# Recognition of an HPr strand and helix by an antibody Fv

A strand, its neighbouring loops and an adjacent helix form the surface that this antibody Fv covers on the phosphocarrier protein HPr from Anaerolineaceae. The patch offers exposed backbone for hydrogen bonding amid polar, charged and hydrophobic side chains. All structures and binding outcomes here come from computation, and none is measured.

Target sequence: MKELNIYLNNQSGLHARPAKNFVNFVKEYSSDIAVLHGGKKANGKSLISILTLGVESGSTIKIEITGEDEEAAFSSLKESIEKGLLGE

Starting Fv: VH: EVQLVQSGAEVKKPGESLKISCRGSGYSFTSNTVGWVRQMPGKGLEWMGIIKLNFGDTRYSPSFQGQVTISADKSINTAYLQWSSLKASDTAMYYCARSSHIKVGPGALYEYWGQGTLVTVSS VL: DIQMTQSPSSLSASVGDRVTITCRASQSIGKAFNWYQQKPGKTPKLLIYAASTLQSGVPSRFSGSGSGTDFTLTISSLQPEDFATYYCQQVYGNSPTSFGQGTKVEIK

Backbone model:
Amino acid sequence: MKELNIYLNNQSGLHARPAKNFVNFVKEYSSDIAVLHGGKKANGKSLISILTLGVESGSTIKIEITGEDEEAAFSSLKESIEKGLLGE
Amino acid sequence: EVQLVQSGAEVKKPGESLKISCRGSGYSFTSNTVGWVRQMPGKGLEWMGIIKLNFGDTRYSPSFQGQVTISADKSINTAYLQWSSLKASDTAMYYCARSSHIKVGPGALYEYWGQGTLVTVSS
Amino acid sequence: DIQMTQSPSSLSASVGDRVTITCRASQSIGKAFNWYQQKPGKTPKLLIYAASTLQSGVPSRFSGSGSGTDFTLTISSLQPEDFATYYCQQVYGNSPTSFGQGTKVEIK
């Protein structure tokens, strides 16, 4: 299992466009993707699940990545987030 | 465990140049940014700016824009703070700081702090 | 730029006292707000982020509250190790982050 810890200080948190971009990105990998916030766990490949988390700007989230392609998913997701996948 | 180790204390004269460093050690950095914070003797904390280690992008506090240069060497996990011409008013403690989180947006969450570099500038 | 104003600038208190420190932002910042502690001669330490979330390892006597412009740090029963200077920090949006001027908590 690989994990990413994210501090979201963008305008929208994890709603609307950032949420859609995230889901579309991670759907390309076979690994299971979980997003954790405030003691809740969401399926990272489900837009409805992500939106239900209610992640606001100024929040932290953890992304857990588990599967055969977890190293590739971790590296690509980390780079994509650094390049603005979730906004800037 | 993440550690931030700063270069040692400096005693300088006005007009001299200086470059101080902040090196991360332990496990690889989880954050893509390093911040610099000034604390003048007996005063509060002042944010100076940040650098994104992966891209070299910097953002400065308006108070420090043009006064210092922030740079990095990603290959050795090191950020730098540099003056071309020191003034007596640059006498302060300088901290570097980072988060264990990858930042999205310009804000800063400083979980880890270097030990500080004391810079003394006097005639 | 967003100005952060702390109150009081200093206070004297005894061990066991309830201590309250406030910070006011010059505009609404939601919960994009942190508290730090700095003991004399030591590096700053993150206490609270997102206005009310305790950093790992921070004692439960510390609590944070507020949203928008007004924020409060409370120490429910002051301990000897809590004598320090406390700084608030705003981290709102595209604004450059800034610290309040600090509140020094001293032994009475």
């Amino acid at each position: 299992m690989k994990e990413l810890n994210i501090y979201l200080n963008n305008q929208s948190g994890l709603h609307a466009r950032p949420a859609k971009n995230f889901v579309n990105f991670v759907k390309e990998y076979s690994s299971d993707i979980a997003v954790l916030h405030g003691g809740k766990k969401a399926n990272g490949k489900s837009l409805i699940s992500i939106l239900t988390l209610g992640v606001e700007s100024g929040s932290t989230i953890k992304i857990e990545i588990t599967g055969e392609d977890e190293e590739a998913a971790f590296s690509s997701l980390k780079e994509s987030i650094e390049k603005g996948l979730l906004g800037e | 465990e993440v550690q931030l180790v700063q270069s040692g204390a400096e005693v300088k004269k006005p007009g001299e140049s200086l470059k101080i460093s902040c090196r991360g050690s332990g496990y690889s950095f989880t954050s893509n940014t390093v911040g610099w914070v000034r604390q003048m003797p007996g005063k509060g904390l002042e944010w100076m700016g940040i650098i994104k280690l992966n891209f070299g992008d910097t953002r400065y506090s308006p108070s420090f824009q043009g006064q210092v240069t922030i740079s990095a060497d990603k290959s050795i996990n090191t950020a730098y703070l540099q003056w071309s011409s020191l003034k007596a008013s640059d006498t302060a403690m300088y901290y570097c700081a980072r988060s264990s989180h990858i930042k999205v947006g310009p804000g800063a969450l400083y979980e880890y702090w270097g030990q500080g570099t004391l810079v003394t500038v006097s005639s | 730029d967003i100005q952060m104003t702390q109150s009081p600038s200093s206070l004297s208190a005894s061990v066991g006292d309830r201590v309250t420190i406030t910070c006011r932002a010059s505009q609404s910042i939601g919960k994009a707000f942190n508290w730090y502690q700095q003991k004399p001669g030591k590096t700053p330490k993150l206490l609270i982020y997102a206005a009310s979330t305790l950093q790992s390892g921070v004692p439960s006597r510390f609590s944070g509250s507020g949203s928008g412009t007004d924020f409060t740090l409370t120490i429910s029963s002051l301990q000897p190790e809590d004598f320090a200077t406390y700084y608030c920090q705003q981290v709102y949006g595209n604004s450059p982050t800034s610290f309040g001027q600090g509140t020094k908590v001293e032994i009475k």

Numbering runs sequentially along each chain, without an antibody scheme. Binder residues are marked heavy or light, and unmarked residues belong to HPr. Each variant is built on and compared with the parent sequence, meaning the best design so far.

## 1. Heavy positions 32, 101, 105 and 109

The first variant combines heavy p.Asn32Arg, p.His101Thr, p.Gly105Asn and p.Leu109Ser. Heavy His101 lies against Asn5, Ile6, Tyr7 and Thr60, and heavy Leu109 against Tyr7. Heavy Asn32 grazes Glu82, while heavy Gly105 skims Asn9, Asn10 and Glu88.

The variant is a poorer predicted binder and is dropped. It has no reliable placement on HPr. Smaller polar side chains may leave Tyr7 less covered, but no swap can be singled out.

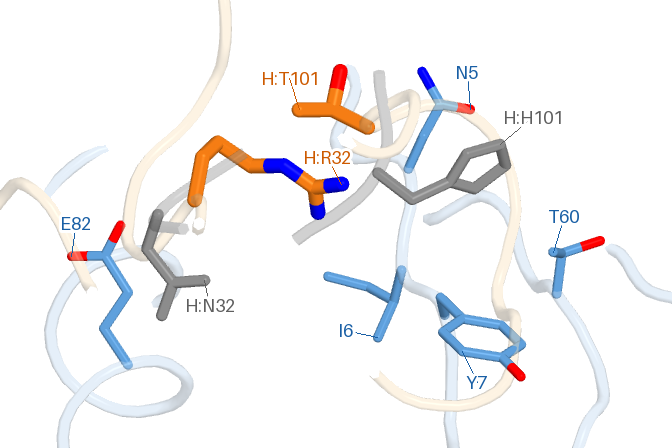
Heavy p.His101Thr and p.Asn32Arg are overlaid on the parent pose, with old side chains gray, new ones orange, and target Asn5, Ile6, Tyr7, Thr60 and Glu82 blue. Each close-up shows one of several predicted models, with close polar atoms joined by dashes; the discussion ignores those that don't recur across predictions.

## 2. Heavy position 102 and light position 91

Heavy p.Ile102Leu accompanies light p.Val91Asn. Heavy Ile102 pairs its backbone with those of Asn5 and Tyr7 and rests on Ile6 and Lys78. The backbone of light Val91 hydrogen-bonds to Asn9.

Together the swaps are expected to reduce affinity, so the parent sequence stands. The modelled complex is too uncertain to show why.

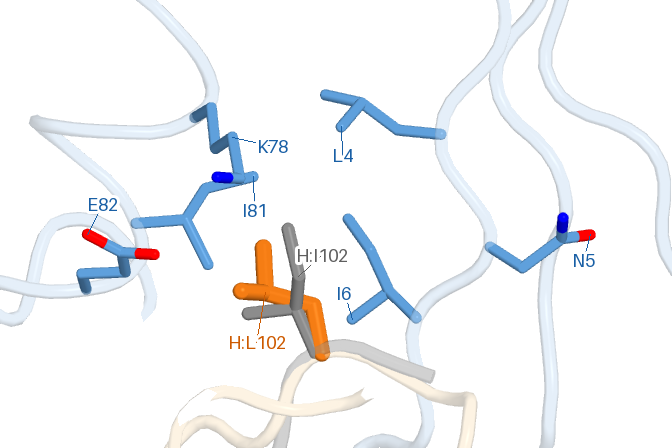
Heavy p.Ile102Leu is shown among target Leu4, Asn5, Ile6, Lys78, Ile81 and Glu82.

## 3. Light position 91

Light p.Val91Asn now comes alone, changing the CDR-L3 residue whose backbone bonds to Asn9.

The swap is predicted to impair binding and is discarded. No dependable pose emerges. In these surroundings, an amide may shed water without finding partners to repay the cost.

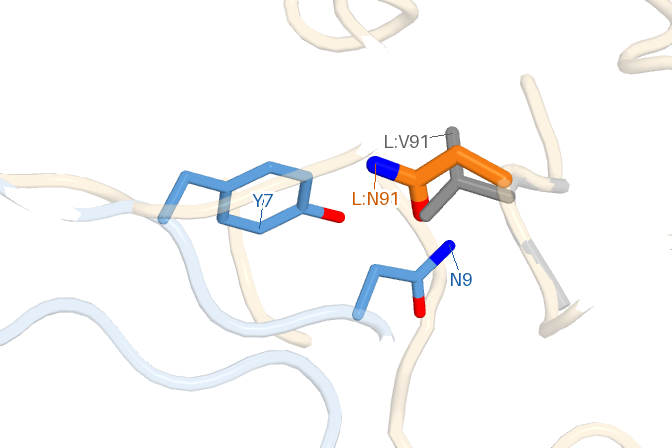
Light p.Val91Asn is overlaid on the parent pose beside target Tyr7 and Asn9.

## 4. Heavy positions 54 and 105, light positions 49 and 91

Heavy p.Asn54Glu and p.Gly105Ser join light p.Tyr49Asn and p.Val91Tyr. Heavy Asn54 brushes Lys78 and Glu82, and heavy Gly105 skims Asn9, Asn10 and Glu88. Light Tyr49, a framework residue, leans on Thr60, while light Val91 bonds to Asn9.

A poorer predicted binder results, and nothing is kept. Its contacts are uncertain, though a negative charge near Glu82 or the missing ring at Thr60 could contribute.

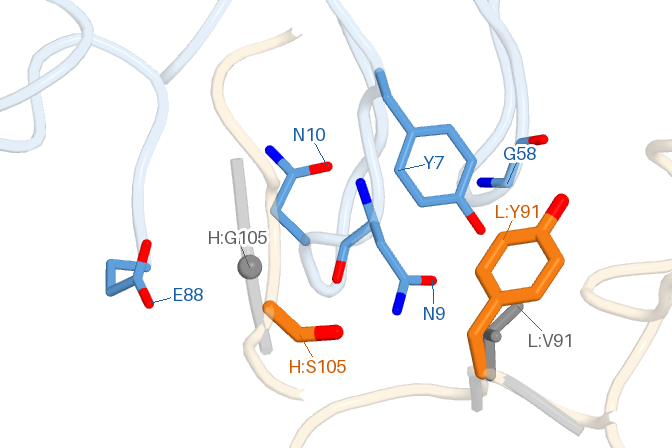
Light p.Val91Tyr and heavy p.Gly105Ser are overlaid on the parent pose near target Tyr7, Asn9, Asn10, Gly58 and Glu88.

## 5. Heavy position 101

Heavy p.His101Gln replaces the CDR-H3 ring that covers Asn5, Ile6, Tyr7 and Thr60.

This is expected to reduce affinity, and histidine stays. The variant cannot be placed with confidence. Glutamine, like the earlier threonine, lacks a flat ring, which may be what this surface prefers.

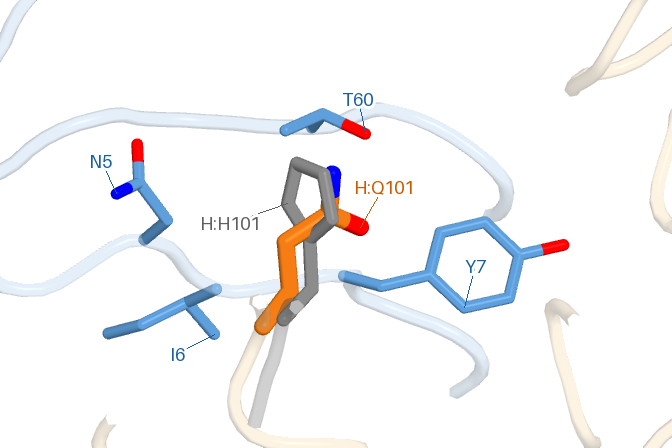
Heavy p.His101Gln appears with target Asn5, Ile6, Tyr7 and Thr60.

## 6. Light position 91

Light p.Val91Gln puts a longer amide on the residue whose backbone bonds to Asn9.

The variant is a poorer predicted binder, so valine remains. Without a trustworthy pose, a mismatch of length or polarity is only a possibility.

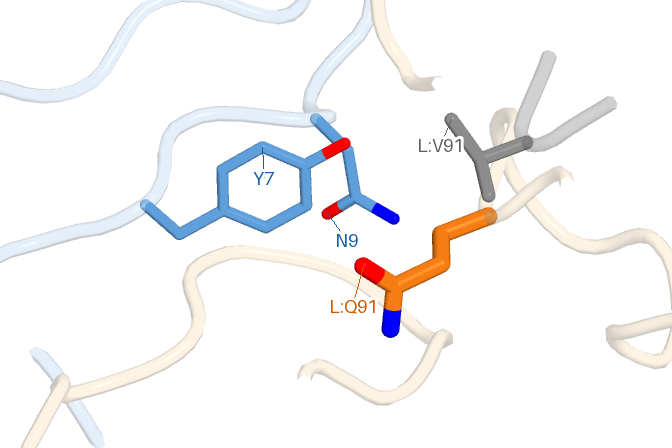
Light p.Val91Gln is shown beside target Tyr7 and Asn9.

## 7. Heavy position 102

Heavy p.Ile102Asn alters the residue that pairs with the Asn5 and Tyr7 backbones and touches Ile6 and Lys78.

The swap is predicted to impair binding and is set aside. Its geometry is unresolved, but asparagine could offer the same backbone bonds, which points to lost hydrophobic packing as a likely cost.

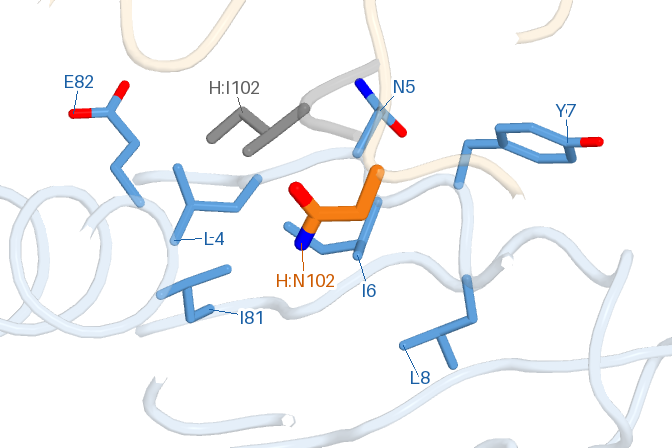
Heavy p.Ile102Asn is overlaid on the parent pose near target Leu4 to Leu8, Ile81 and Glu82.

## 8. Light position 50

Light p.Ala50Leu enlarges a CDR-L2 residue that only just reaches Gly58.

Leucine is expected to reduce affinity and is not retained. No clear binding arrangement appears, perhaps because there is too little room for a branched side chain.

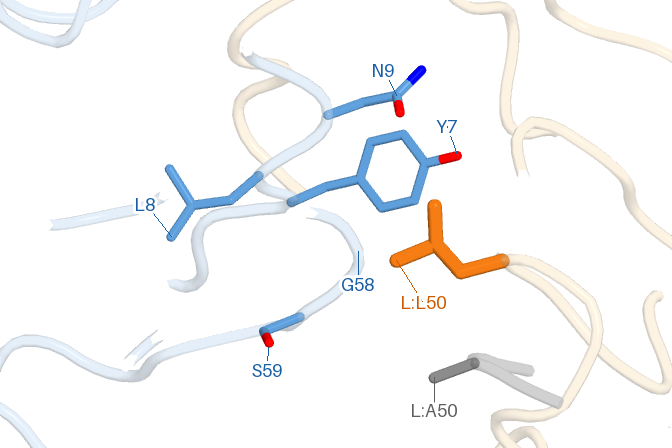
Light p.Ala50Leu appears with target Tyr7, Leu8, Asn9, Gly58 and Ser59.

## 9. Heavy position 55

Heavy p.Phe55Tyr adds a hydroxyl to the CDR-H2 ring resting on Lys83 in the helix.

The variant is a better predicted binder and becomes the parent sequence. The ring still meets Lys83, while heavy His101 loses touch with Thr60. These contacts do not explain the gain, though a hydroxyl plausibly suits this charged helix face.

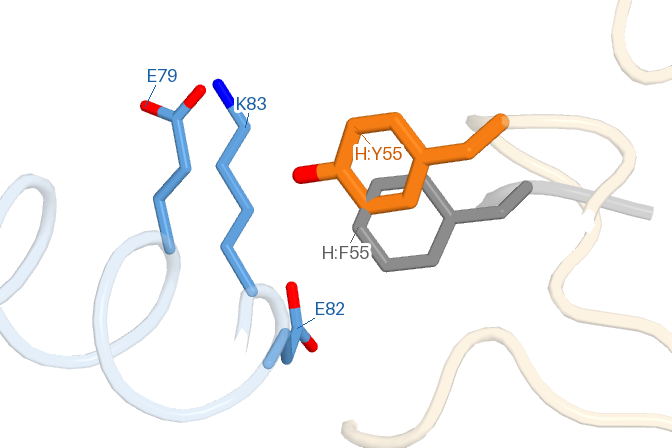
Heavy p.Phe55Tyr is shown near target Glu79, Glu82 and Lys83.

## 10. Heavy position 102

Heavy p.Ile102Leu is made alone. The isoleucine now sits against Lys78 and Ile81, with its backbone paired to Asn5 and Tyr7.

The swap is predicted to impair binding, so isoleucine stays. Leucine keeps those contacts and adds Glu82. Heavy Asn54 gains a hydrogen bond to Glu82, heavy His101 regains Thr60, and heavy Val104 trades a backbone bond to Asn9 for one to Tyr7. However, light Lys31 releases Ser57 and Gly58. Moving the side-chain branch may shift this Fv at the light chain's expense.

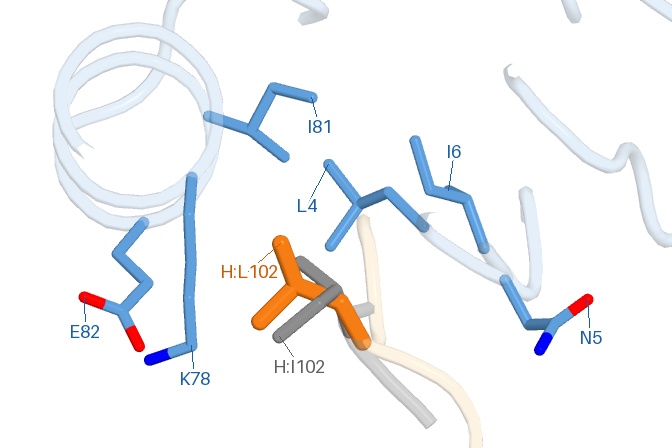
Heavy p.Ile102Leu appears with target Leu4, Asn5, Ile6, Lys78, Ile81 and Glu82.

## 11. Light position 91

Light p.Val91Gly removes a side chain that now rests on Tyr7, from the residue whose backbone bonds to Asn9.

The result is a far poorer predicted binder, which is rejected. It has no credible pose. Glycine cannot supply the same packing and may loosen the backbone facing Asn9.

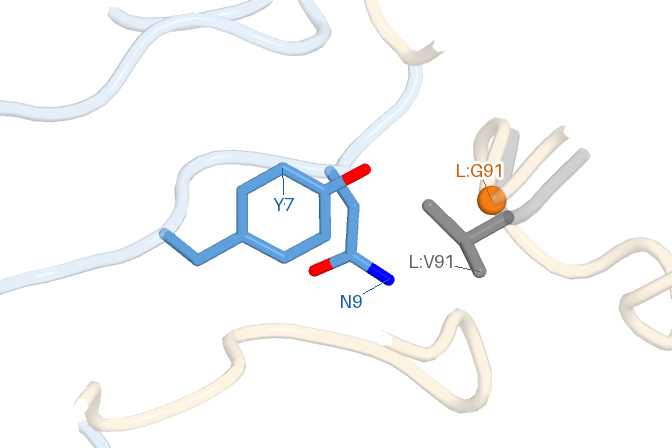
Light p.Val91Gly is shown with target Tyr7 and Asn9.

## 12. Heavy positions 30, 101 and 103, light position 91

This variant carries heavy p.Thr30Ser, p.His101Phe and p.Lys103Val with light p.Val91Asn. Heavy Thr30 bonds through its backbone to Lys78, heavy His101 covers Asn5, Ile6 and Tyr7, and heavy Lys103 grazes Tyr7 and Asn9. Light Val91 touches Tyr7 and bonds to Asn9.

The combination is expected to enhance affinity, and all four swaps enter the parent sequence. Heavy Phe101 extends its coverage to Thr60, heavy Val103 settles on Tyr7, and heavy Ser30 merely brushes Lys78. Light Asn91 preserves valine's contacts. Heavy Ile102 gains Ile6 and heavy Val104 now pairs with the Tyr7 and Asn9 backbones, although light Lys31 leaves Ser57 and Gly58.

Closer nonpolar packing along the strand is a plausible cause, but no swap is isolated. Light Asn91, unfavorable alone earlier, may simply be tolerated here.

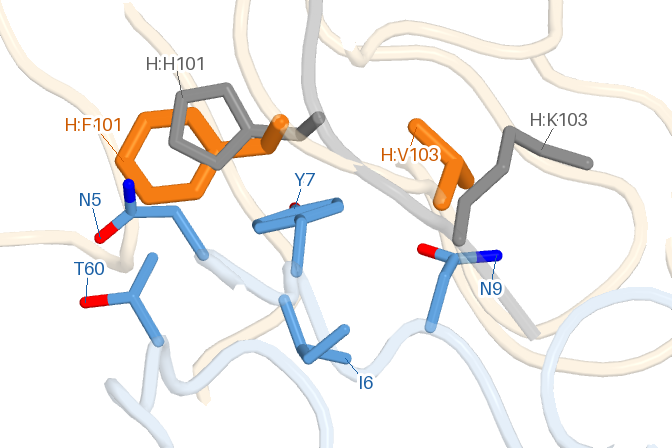
Heavy p.His101Phe and p.Lys103Val appear with target Asn5, Ile6, Tyr7, Asn9 and Thr60.

## 13. Light position 30

Light p.Gly30Tyr places a ring at a CDR-L1 position with no lasting target contact.

The swap is predicted to improve binding and is carried forward. The tyrosine lies on Ser57, light Lys31 recovers its backbone bond to Ser57, and light Tyr92 meets Gln11. A backbone bond to Asn9 forms at heavy Gly105 as heavy Val104 loses its pairing there. The ring probably widens the light chain's footing on the loops.

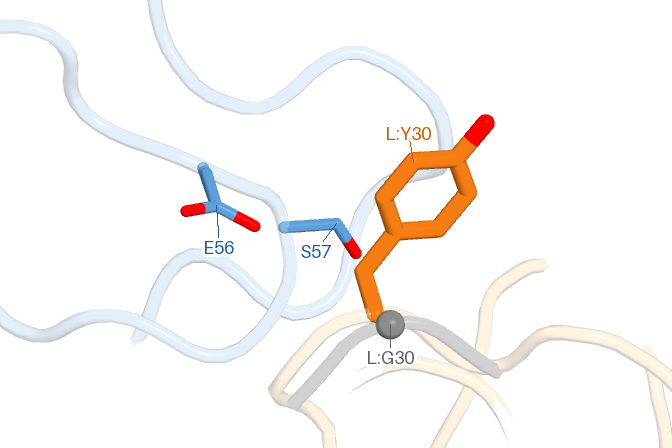
Light p.Gly30Tyr is shown near target Glu56 and Ser57.

## 14. Heavy position 105

Heavy p.Gly105Arg adds a long, positive side chain where glycine's backbone bonds to Asn9.

Predicted binding is essentially unchanged, and the parent sequence keeps glycine. Arginine retains the bond and lies along Asn9, Asn10 and Glu88, while light Asn94 touches and hydrogen-bonds to Glu88. The cost of ordering and desolvating arginine may cancel these gains.

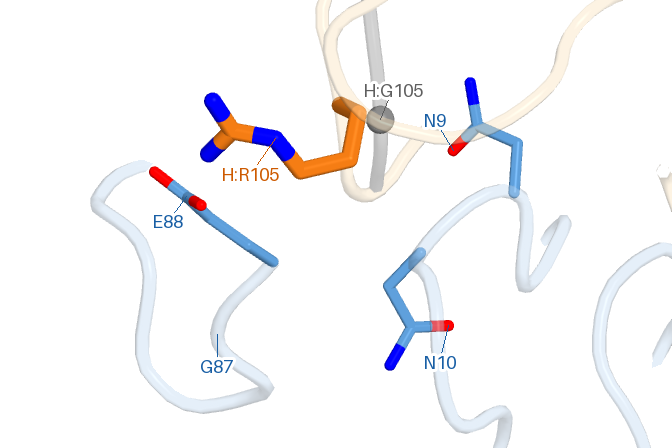
Heavy p.Gly105Arg appears with target Asn9, Asn10, Gly87 and Glu88.

## 15. Heavy position 102 and light position 97

Heavy p.Ile102Leu is paired with light p.Thr97Ala. Heavy Ile102 touches Ile6 and Lys78 and bonds to the Asn5 and Tyr7 backbones. Light Thr97 has no consistent contact with HPr.

This variant is a better predicted binder, and both swaps are kept. Leucine preserves those contacts and adds Ile81 and Glu82. Light Ala97 stays off the target, light Asn94 reaches Glu88, and heavy Tyr55 loses a hydrogen bond to Glu82. Leucine may bridge strand and helix more fully, but given variants 2 and 10, any benefit seems to depend on the intervening swaps or on light Ala97.

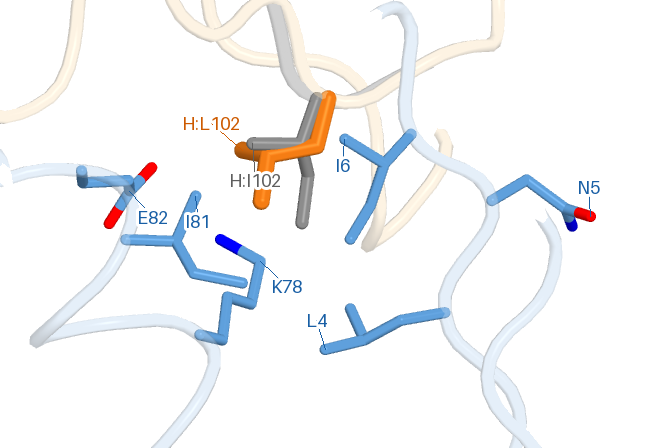
Heavy p.Ile102Leu is drawn with target Leu4, Asn5, Ile6, Lys78, Ile81 and Glu82.

## 16. Heavy position 32

Heavy p.Asn32Arg, on its own this time, changes a CDR-H1 residue that grazes Glu82.

Arginine is expected to reduce affinity and is not adopted. Its charge lands near the likewise positive Lys78, while heavy Val104 loses Leu8 and heavy Gly105 loses its bond to Asn9. Repulsion probably unsettles the fit along the strand.

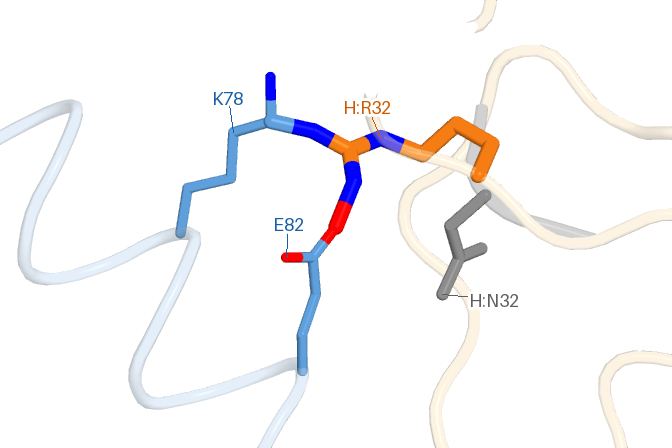
Heavy p.Asn32Arg is shown near target Lys78 and Glu82.

## 17. Heavy position 108

Heavy p.Ala108Gly removes a methyl group from a CDR-H3 residue in faint contact with Tyr7 and Asn9.

The swap is predicted to improve binding and joins the parent sequence. Glycine only skims Asn9, but heavy Lys52 now bonds to the Glu82 backbone, heavy Tyr55 regains its bond to Glu82, and heavy Pro106 meets Glu88. The effect appears indirect, perhaps letting the loop settle more comfortably.

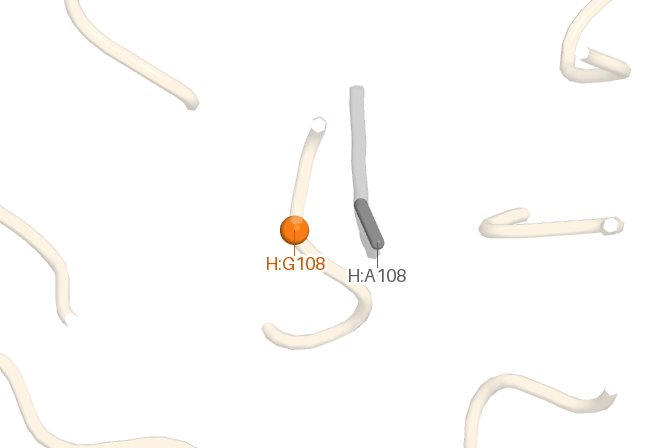
Heavy p.Ala108Gly is shown with no target residue near enough to draw.

## 18. Heavy positions 52, 102, 103 and 109

Heavy p.Lys52Arg, p.Leu102Ile, p.Val103Trp and p.Leu109Asp come together. Heavy Lys52 bonds to the Glu82 backbone, and heavy Leu102 pairs with the strand while touching Ile6, Ile81 and Glu82. Heavy Val103 and heavy Leu109 both rest on Tyr7.

The set is expected to reduce affinity sharply and is discarded. Heavy Arg52 keeps its bond. Heavy Ile102 remains paired but now touches Leu4, Ile6 and Lys78. Heavy Trp103 scarcely meets Tyr7 and Asn9, and heavy Asp109 lies against Tyr7. Light Ala50 gains a backbone bond to Tyr7, but Glu82 loses its packing with heavy Asn32 and its bond to heavy Asn54, and heavy Pro106 leaves Glu88. Poorer nonpolar cover for Tyr7 and a looser hold on the helix are likely contributors, though the swaps cannot be separated.

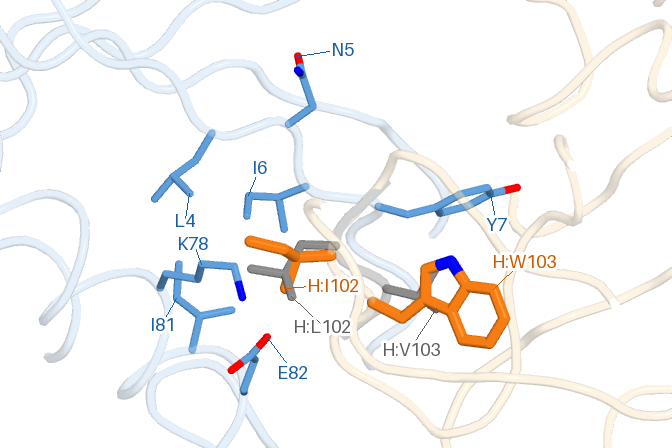
Heavy p.Leu102Ile and p.Val103Trp appear with target Leu4 to Tyr7, Lys78, Ile81 and Glu82.

## What this surface asks of a binder

Variant 17 is the best overall, a far better predicted binder than the start, with a confidently modelled interface. It carries heavy p.Thr30Ser, p.Phe55Tyr, p.His101Phe, p.Ile102Leu, p.Lys103Val and p.Ala108Gly, plus light p.Gly30Tyr, p.Val91Asn and p.Thr97Ala.

Final Fv: VH: EVQLVQSGAEVKKPGESLKISCRGSGYSFSSNTVGWVRQMPGKGLEWMGIIKLNYGDTRYSPSFQGQVTISADKSINTAYLQWSSLKASDTAMYYCARSSFLVVGPGGLYEYWGQGTLVTVSS VL: DIQMTQSPSSLSASVGDRVTITCRASQSIYKAFNWYQQKPGKTPKLLIYAASTLQSGVPSRFSGSGSGTDFTLTISSLQPEDFATYYCQQNYGNSPASFGQGTKVEIK

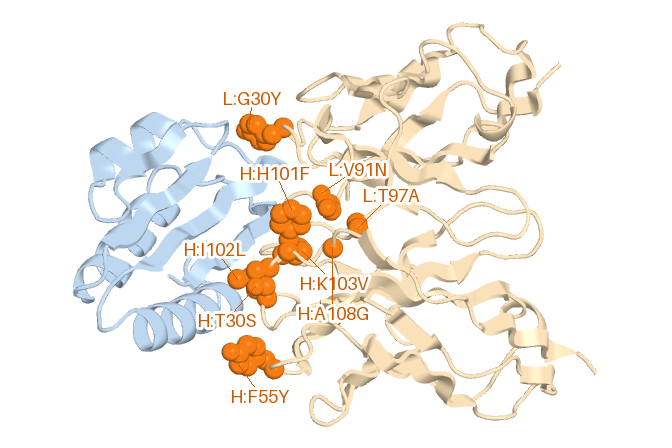
The whole final complex shows HPr in pale blue and the Fv in pale orange, with side chains that differ from the start as orange spheres.

The predictions favor a CDR-H3 whose backbone hydrogen-bonds to Asn5, Tyr7 and Asn9 through heavy positions 102, 104 and 105. Nonpolar side chains support this pairing: a ring at heavy 101, compact aliphatic residues at heavy 103 and 109 against Tyr7, and heavy Val104 against Leu8 and Leu86. Heavy 102 suits leucine or isoleucine, depending on context, and heavy 108 favors glycine over alanine.

At the helix, the favored design surrounds Glu82 with hydrogen-bond donors at heavy 52, 54 and 55, with the last a tyrosine that also covers Lys83. Nearby, heavy Arg59 forms a salt bridge with Glu88. On the loops, the predictions favor light Tyr30 against Ser57, supported by light Lys31 and light Tyr92. Light 91 calls for a modest side chain against Tyr7, either valine or, in the final setting, an asparagine that also hydrogen-bonds to it.

The predictions disfavor arginine at heavy 32 beside Lys78, polar amides at heavy 101 and 102, leucine's bulk at light 50, and especially glycine at light 91. They also caution against judging a swap by its added contacts alone, since the same swap can fare differently in a different parent sequence.